# Mutating a nanobody against a nucleotidyltransferase substrate binding protein

The target is a nucleotidyltransferase substrate binding protein from Pseudomonadota.

Target sequence: MSLNFDPMARCIHTLEESLSHLDRCDSSEILHEVFRNAVIKGFELTLEISGKALRKSLQEYTGNPGAVNKLVFKDLFRHAARHEIMTIEEVERWFAYRDSRNDTAHDYGEQFATEVMGMIRTFVKDARHLHRVLEERHGASPKA

Starting nanobody, numbered sequentially rather than by an antibody scheme: EVQLVESGGGLVQAGGSLRLSCVASGITISNRRMAWYRQPPGNERDWVATINSSAEMLADSVKGRFTVSRDNAKNTLYLQMNSLEPEDTATYYCWDRKNKIWGQGTLVTVSS

Predicted starting complex, target first:
Amino acid sequence: MSLNFDPMARCIHTLEESLSHLDRCDSSEILHEVFRNAVIKGFELTLEISGKALRKSLQEYTGNPGAVNKLVFKDLFRHAARHEIMTIEEVERWFAYRDSRNDTAHDYGEQFATEVMGMIRTFVKDARHLHRVLEERHGASPKA
Amino acid sequence: EVQLVESGGGLVQAGGSLRLSCVASGITISNRRMAWYRQPPGNERDWVATINSSAEMLADSVKGRFTVSRDNAKNTLYLQMNSLEPEDTATYYCWDRKNKIWGQGTLVTVSS
Repeated sequence: MSLNFDPMARCIHTLEESLSHLDRCDSSEILHEVFRNAVIKGFELTLEISGKALRKSLQEYTGNPGAVNKLVFKDLFRHAARHEIMTIEEVERWFAYRDSRNDTAHDYGEQFATEVMGMIRTFVKDARHLHRVLEERHGASPKA
Repeated sequence: EVQLVESGGGLVQAGGSLRLSCVASGITISNRRMAWYRQPPGNERDWVATINSSAEMLADSVKGRFTVSRDNAKNTLYLQMNSLEPEDTATYYCWDRKNKIWGQGTLVTVSS
């Protein structure tokens, strides 16, 4: 039985498109700020959907969905390392992504925005890699 | 009370190296989320690097050239900057996210 990771793929694609548009904009244009905000939101959404996708994978992989349902974000990624879905180094980066987002609503200032913009290309690579691993382990494959 | 004091800035030729220091007082930096930011002349502050108990993260623009570290015994945060480019010219600030305290900054000028 395969799992559907299309929602994650769509989030990553939208984020990639937002970043592509931002790269083509002159920083003085109003559209630059629009695409910058879209990239920041895309980071938050992709981070959230990645945790949900990993939870679905762990439920199928380990056979104990009840225990997996109770895991918080960082525990999901610790379990991913134990099941060789990702390396320890990848887990540490995902922890850093989570930490950059989630102190309080009052921390959504310029510091958060500049941090996201400074790491976004590494984040997109990591998200694409995770999606690829999940597809390989659980995704639908064409059958001859 | 809580103070962060940066040092180590200066004038350097492109391709050169500098190490910046941020000495903290009034807090203990071990296991704490600390960051480096920089402000190029006439521009806004940009994130450069973060260190916490789990990881070290560097901005894409400096990855492979800069490293962030700390010495808990000296209560000091470091930024090692290698292969410097003129675009790295900025005032560099250390940042304590918990108390929202900036240092006063240290100027780095990279000449071509």

Every structure and binding effect described here is a computed prediction, not a measurement.

## 1. T50I

The nanobody's T50, in CDR2, hydrogen bonds to target E115. Isoleucine is predicted to impair binding, and the mutant has no reliable pose. It keeps threonine's branched shape but lacks the hydroxyl, which the acidic partner probably needs.

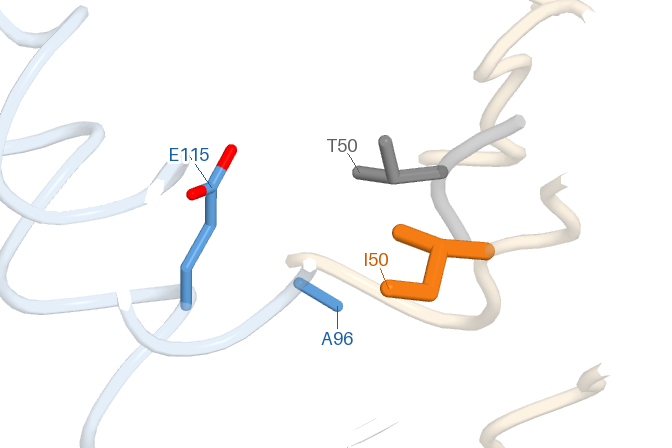
T50I beside target A96 and E115, with the old side chain in gray, the new one in orange and target residues in blue. Dashes in these pictures mark polar contacts in a single prediction; the text goes by what most predictions agree on, which may be fewer bonds.

## 2. L58Y

L58, also in CDR2, has no lasting contact with the target. The tyrosine mutant is inferior by the score. Its ring only grazes target G118, so the contacts do not explain the loss.

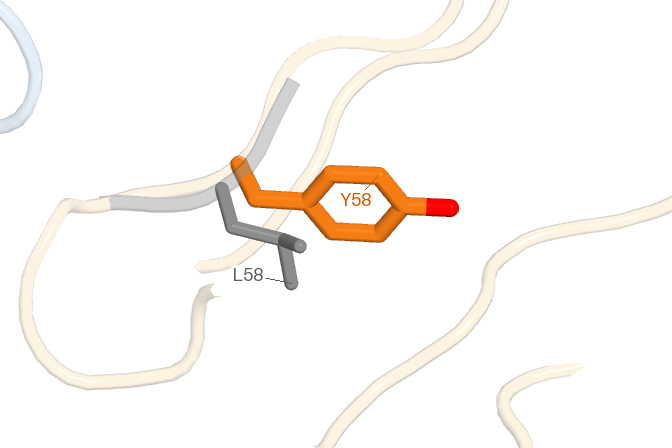
L58Y, with no target residue near enough to draw.

## 3. M57E

M57 in CDR2 rests against target A96 and M119. With glutamate, predicted affinity falls sharply. No dependable pose emerges, but a likely cause is the cost of burying a charge against a nonpolar patch.

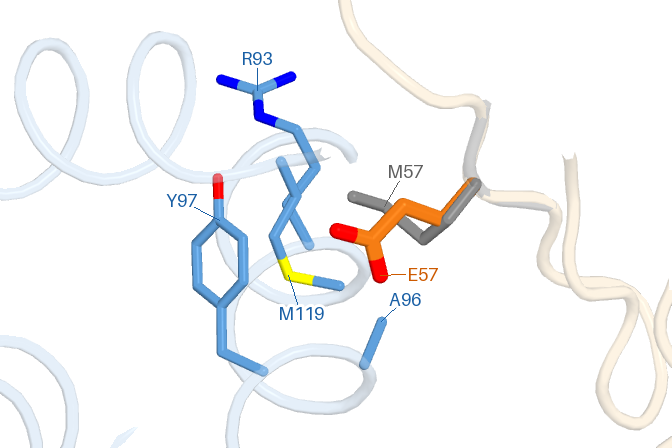
M57E laid onto the baseline pose, with target R93, A96, Y97 and M119.

## 4. N52S

N52 in CDR2 hydrogen bonds to target D99. Serine is predicted to be harmless but no improvement, so the baseline stays. The shorter side chain hardly reaches D99. New contacts may compensate: binder K63 bonds to target T122, and binder R97 to target E115 and the S100 backbone.

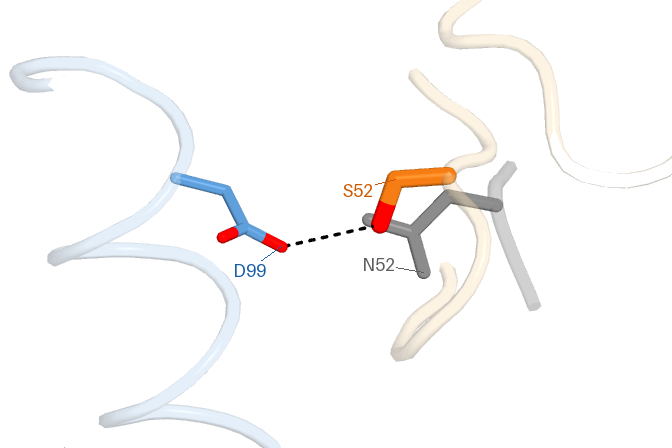
N52S beside target D99.

## 5. R33Y + L58F + A59K

R33 in CDR1 forms a salt bridge with target E115. In CDR2, L58 has no steady partner and A59 lies against target G118. Predicted affinity is about unchanged, and the mutations are not kept.

Binder Y33 hydrogen bonds to E115 and leans on target D99, perhaps making up for the salt bridge. Binder F58 just brushes G118, while K59 preserves alanine's contact.

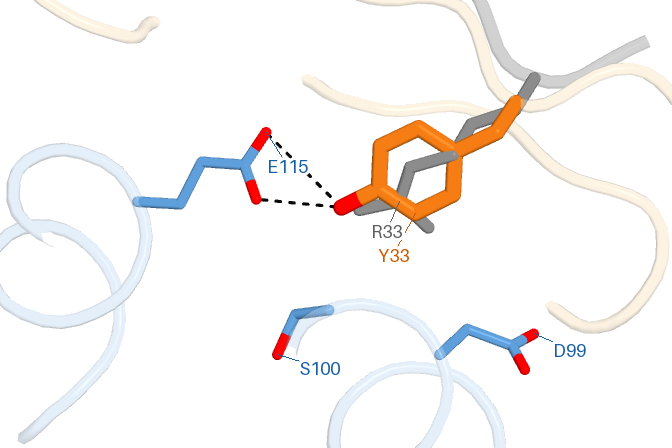
R33Y with target D99, S100 and E115.

## 6. S54Y

S54 in CDR2 lightly touches target E92 and F95. Tyrosine is computed to be strongly unfavorable. The mutant cannot be placed with confidence, possibly because the ring needs more room than this spot offers.

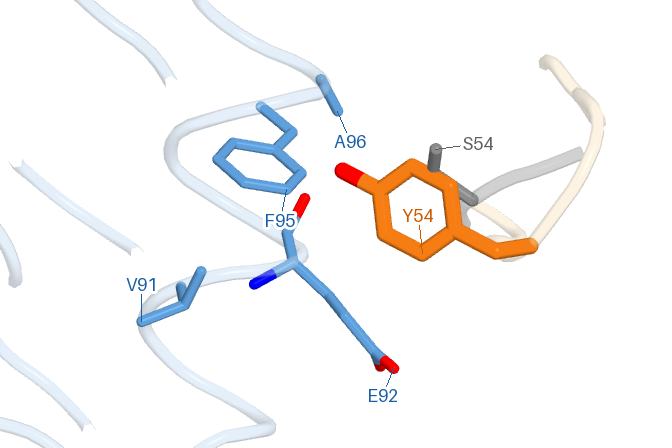
S54Y laid onto the baseline pose, with target V91, E92, F95 and A96.

## 7. R33K + L58K + W95V

Binder R33 pairs with target E115, binder L58 has no firm contact, and W95 in CDR3 sits against target Q111. The combination is predicted to be harmful.

Binder K33 pairs with target D103 instead, K58 finds no partner, and V95 scarcely reaches Q111. Binder Y37 and R97 pick up E115, but T50 loses it, and the Y37 hydrogen bond and W102 packing at Q111 disappear. A looser hold on Q111 may matter, though no mutation can be singled out.

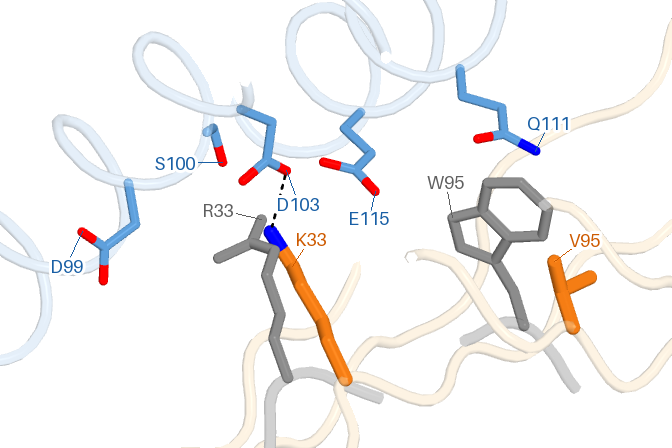
R33K and W95V with target D99, S100, D103, Q111 and E115.

## 8. N52T + E56R + R97S

In CDR2, N52 hydrogen bonds to target D99 and E56 has no stable contact. R97 in CDR3 forms a salt bridge with target D107. Predicted affinity rises, and all three mutations enter the baseline.

Binder T52 keeps the bond to D99 and also packs against it. R56 grazes target A96, and S97 gives up the salt bridge. Elsewhere, binder R33 gains a bridge to target D103, and binder A55 settles against target F95. A closer CDR2 fit could explain the gain, but this mutant cannot apportion credit.

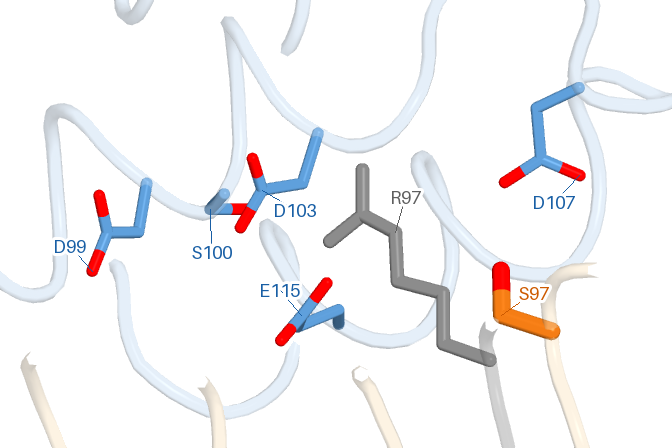
R97S with target D99, S100, D103, D107 and E115.

## 9. R33Q

Binder R33 now forms salt bridges with target D103 and E115, packs against D103 and bonds to the D99 backbone. Glutamine is predicted to impair binding severely, leaving no trustworthy pose. It may supply neither the charge to pair with these acids nor enough nonpolar surface to compensate.

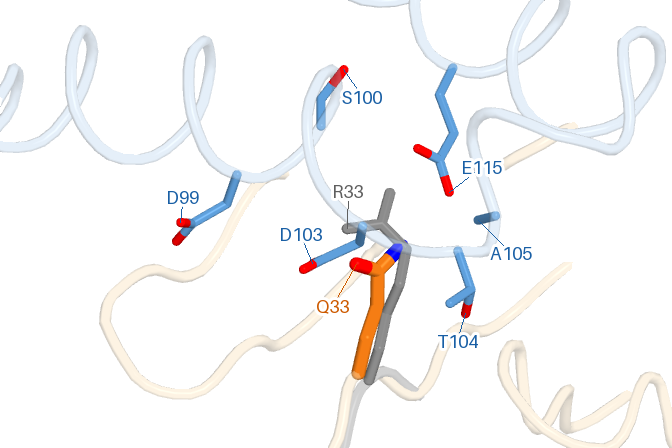
R33Q with target D99, S100, D103, T104, A105 and E115.

## 10. S54F

In this baseline, binder S54 hydrogen bonds to target K74 and D99. Phenylalanine is computed to be unfavorable. The ring lies against target F95 and D99 but cannot make serine's side-chain bonds, and binder T52 and R33 lose their bonds to D99. As with tyrosine, bulk seems to disturb the fit.

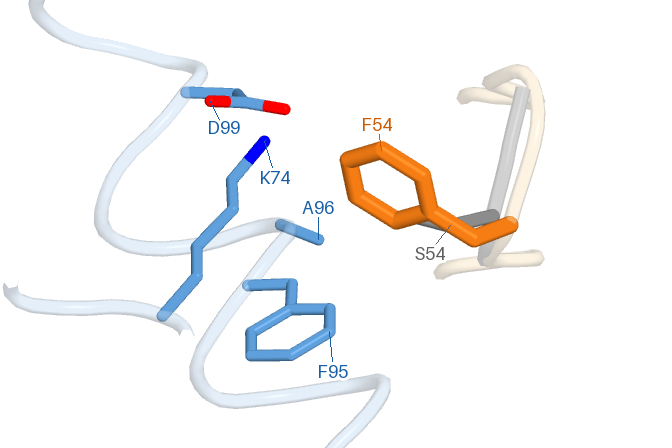
S54F with target K74, F95, A96 and D99, the old binder laid onto the new pose.

## 11. A55G

A55 in CDR2 packs against target F95 and A96. Glycine is predicted to improve binding and joins the baseline.

G55 only skims target E92, F95, A96 and D99. However, binder T52 now reaches A96 and binder R33 engages target S100, although some contacts go, including binder W47 against target T114. Losing the methyl group, or gaining backbone freedom, may let the loop settle better.

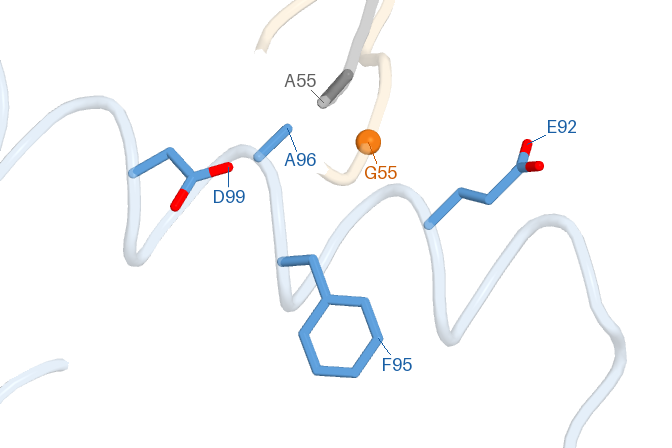
A55G with target E92, F95, A96 and D99.

## 12. S97R

This mutation restores the original arginine in CDR3, where S97 has no regular target partner. Predicted affinity falls, so serine stays.

The salt bridge to target D107 returns, but hydrogen bonds from binder S53 to target D99 and from binder W95 to target Q111 are lost. The bridge may not repay those costs, which suggests that R97S contributed to the gain in mutant 8.

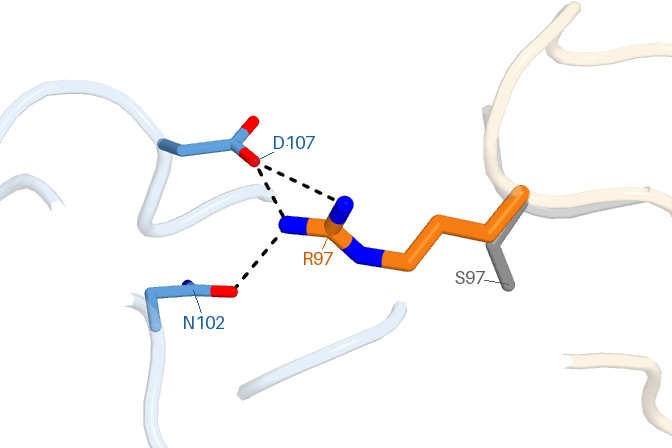
S97R with target N102 and D107.

## 13. A35R + S54H + M57Y

A35 in CDR1 sits just within reach of target E115. Binder S54 bonds to target D99 and touches F95, while binder M57 covers target A96, Y97 and M119. The mutant is far inferior by the score.

The nanobody adopts a different pose. Its R35 engages target D103 and Q111, its H54 meets target E92, R93 and A96, and its Y57 moves to target T114, E115 and G118. The larger side chains probably cannot all fit the earlier arrangement.

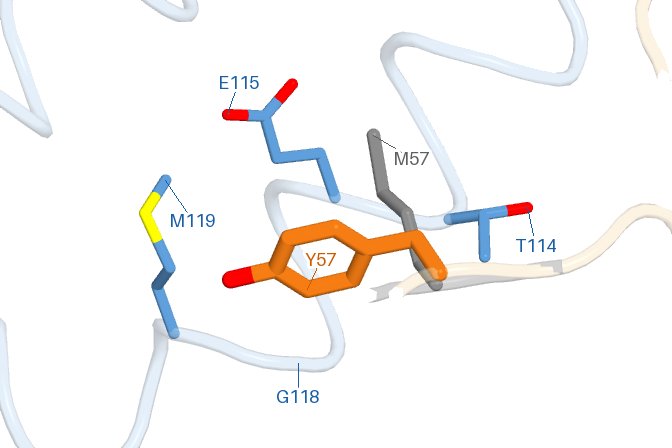
M57Y with target T114, E115, G118 and M119, the old binder laid onto the new pose.

## 14. R33L

Binder R33 has salt bridges to target D103 and E115, hydrogen bonds to S100, and packs against S100 and D103. Leucine is predicted to be helpful and is carried forward.

L33 keeps the packing without the polar bonds. Binder S97 gains a hydrogen bond to D103 and binder W47 regains target T114, while some bonds to target D99 and Q111 vanish. Set beside the glutamine result, this suggests that nonpolar packing can stand in for charge here.

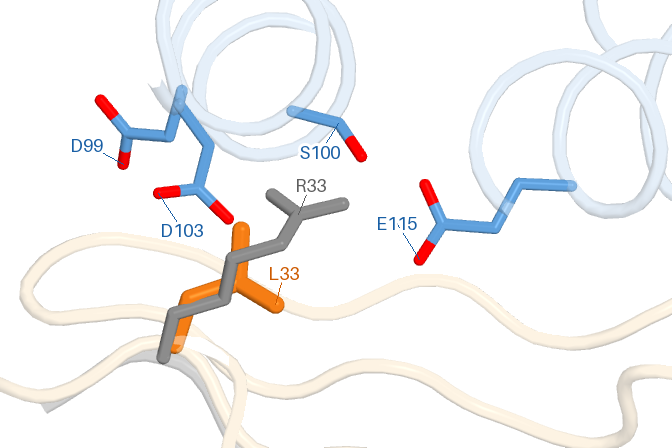
R33L with target D99, S100, D103 and E115.

## 15. S53Y + G55R + R56L

In CDR2, S53 brushes target K74 and D99, and G55 skims the target helix around A96. Binder R56 holds target E92 through a salt bridge and a backbone hydrogen bond. The combination is computed to be highly unfavorable and is dropped.

There is no reliable pose to inspect. Crowding at binder positions 53 and 55 and the loss of the charge pair are all plausible causes.

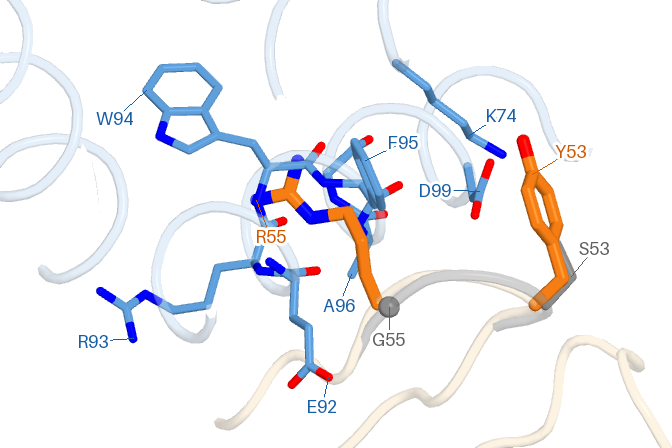
S53Y and G55R laid onto the baseline pose, with target K74, E92, R93, W94, F95, A96, Y97 and D99.

## What this target wants from a binder

The best design is mutant 14, which carries R33L + N52T + A55G + E56R + R97S. It is far superior to the start by the score, and its interface is predicted with confidence.

Final sequence: EVQLVESGGGLVQAGGSLRLSCVASGITISNRLMAWYRQPPGNERDWVATITSSGRMLADSVKGRFTVSRDNAKNTLYLQMNSLEPEDTATYYCWDSKNKIWGQGTLVTVSS

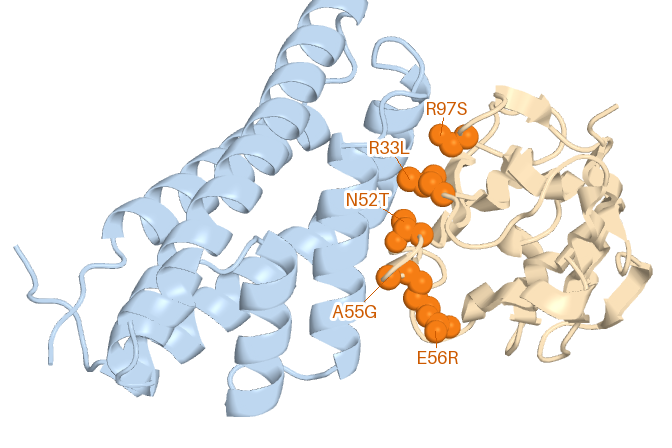
The final complex, with the target in pale blue, the binder in pale orange and side chains that differ from the start as orange spheres.

The predictions favor a compact CDR2. That means threonines at binder positions 50 and 52 to bond with target E115 and D99, serine at 54 beside target K74 and F95, and glycine at 55. Binder M57 suits the nonpolar patch at target A96, Y97 and M119. Binder R56 pairs with target E92, though neither E56R nor N52T is tested alone.

In the other loops, the predictions favor leucine at binder position 33, against target S100 and D103, and serine over arginine at 97. The remaining modelled interface is largely untested. Binder Y37, W95 and W102 surround target Q111, binder W47 covers target T114, E115, G118 and M119, and binder D60 bonds to target G118, R121 and T122.

The predictions disfavor bulky rings at binder position 54, a negative charge at 57, isoleucine at 50 and glutamine at 33. They also caution against keeping a salt bridge for its own sake: even beside acidic target residues, the right uncharged side chain can be computed to do better than arginine.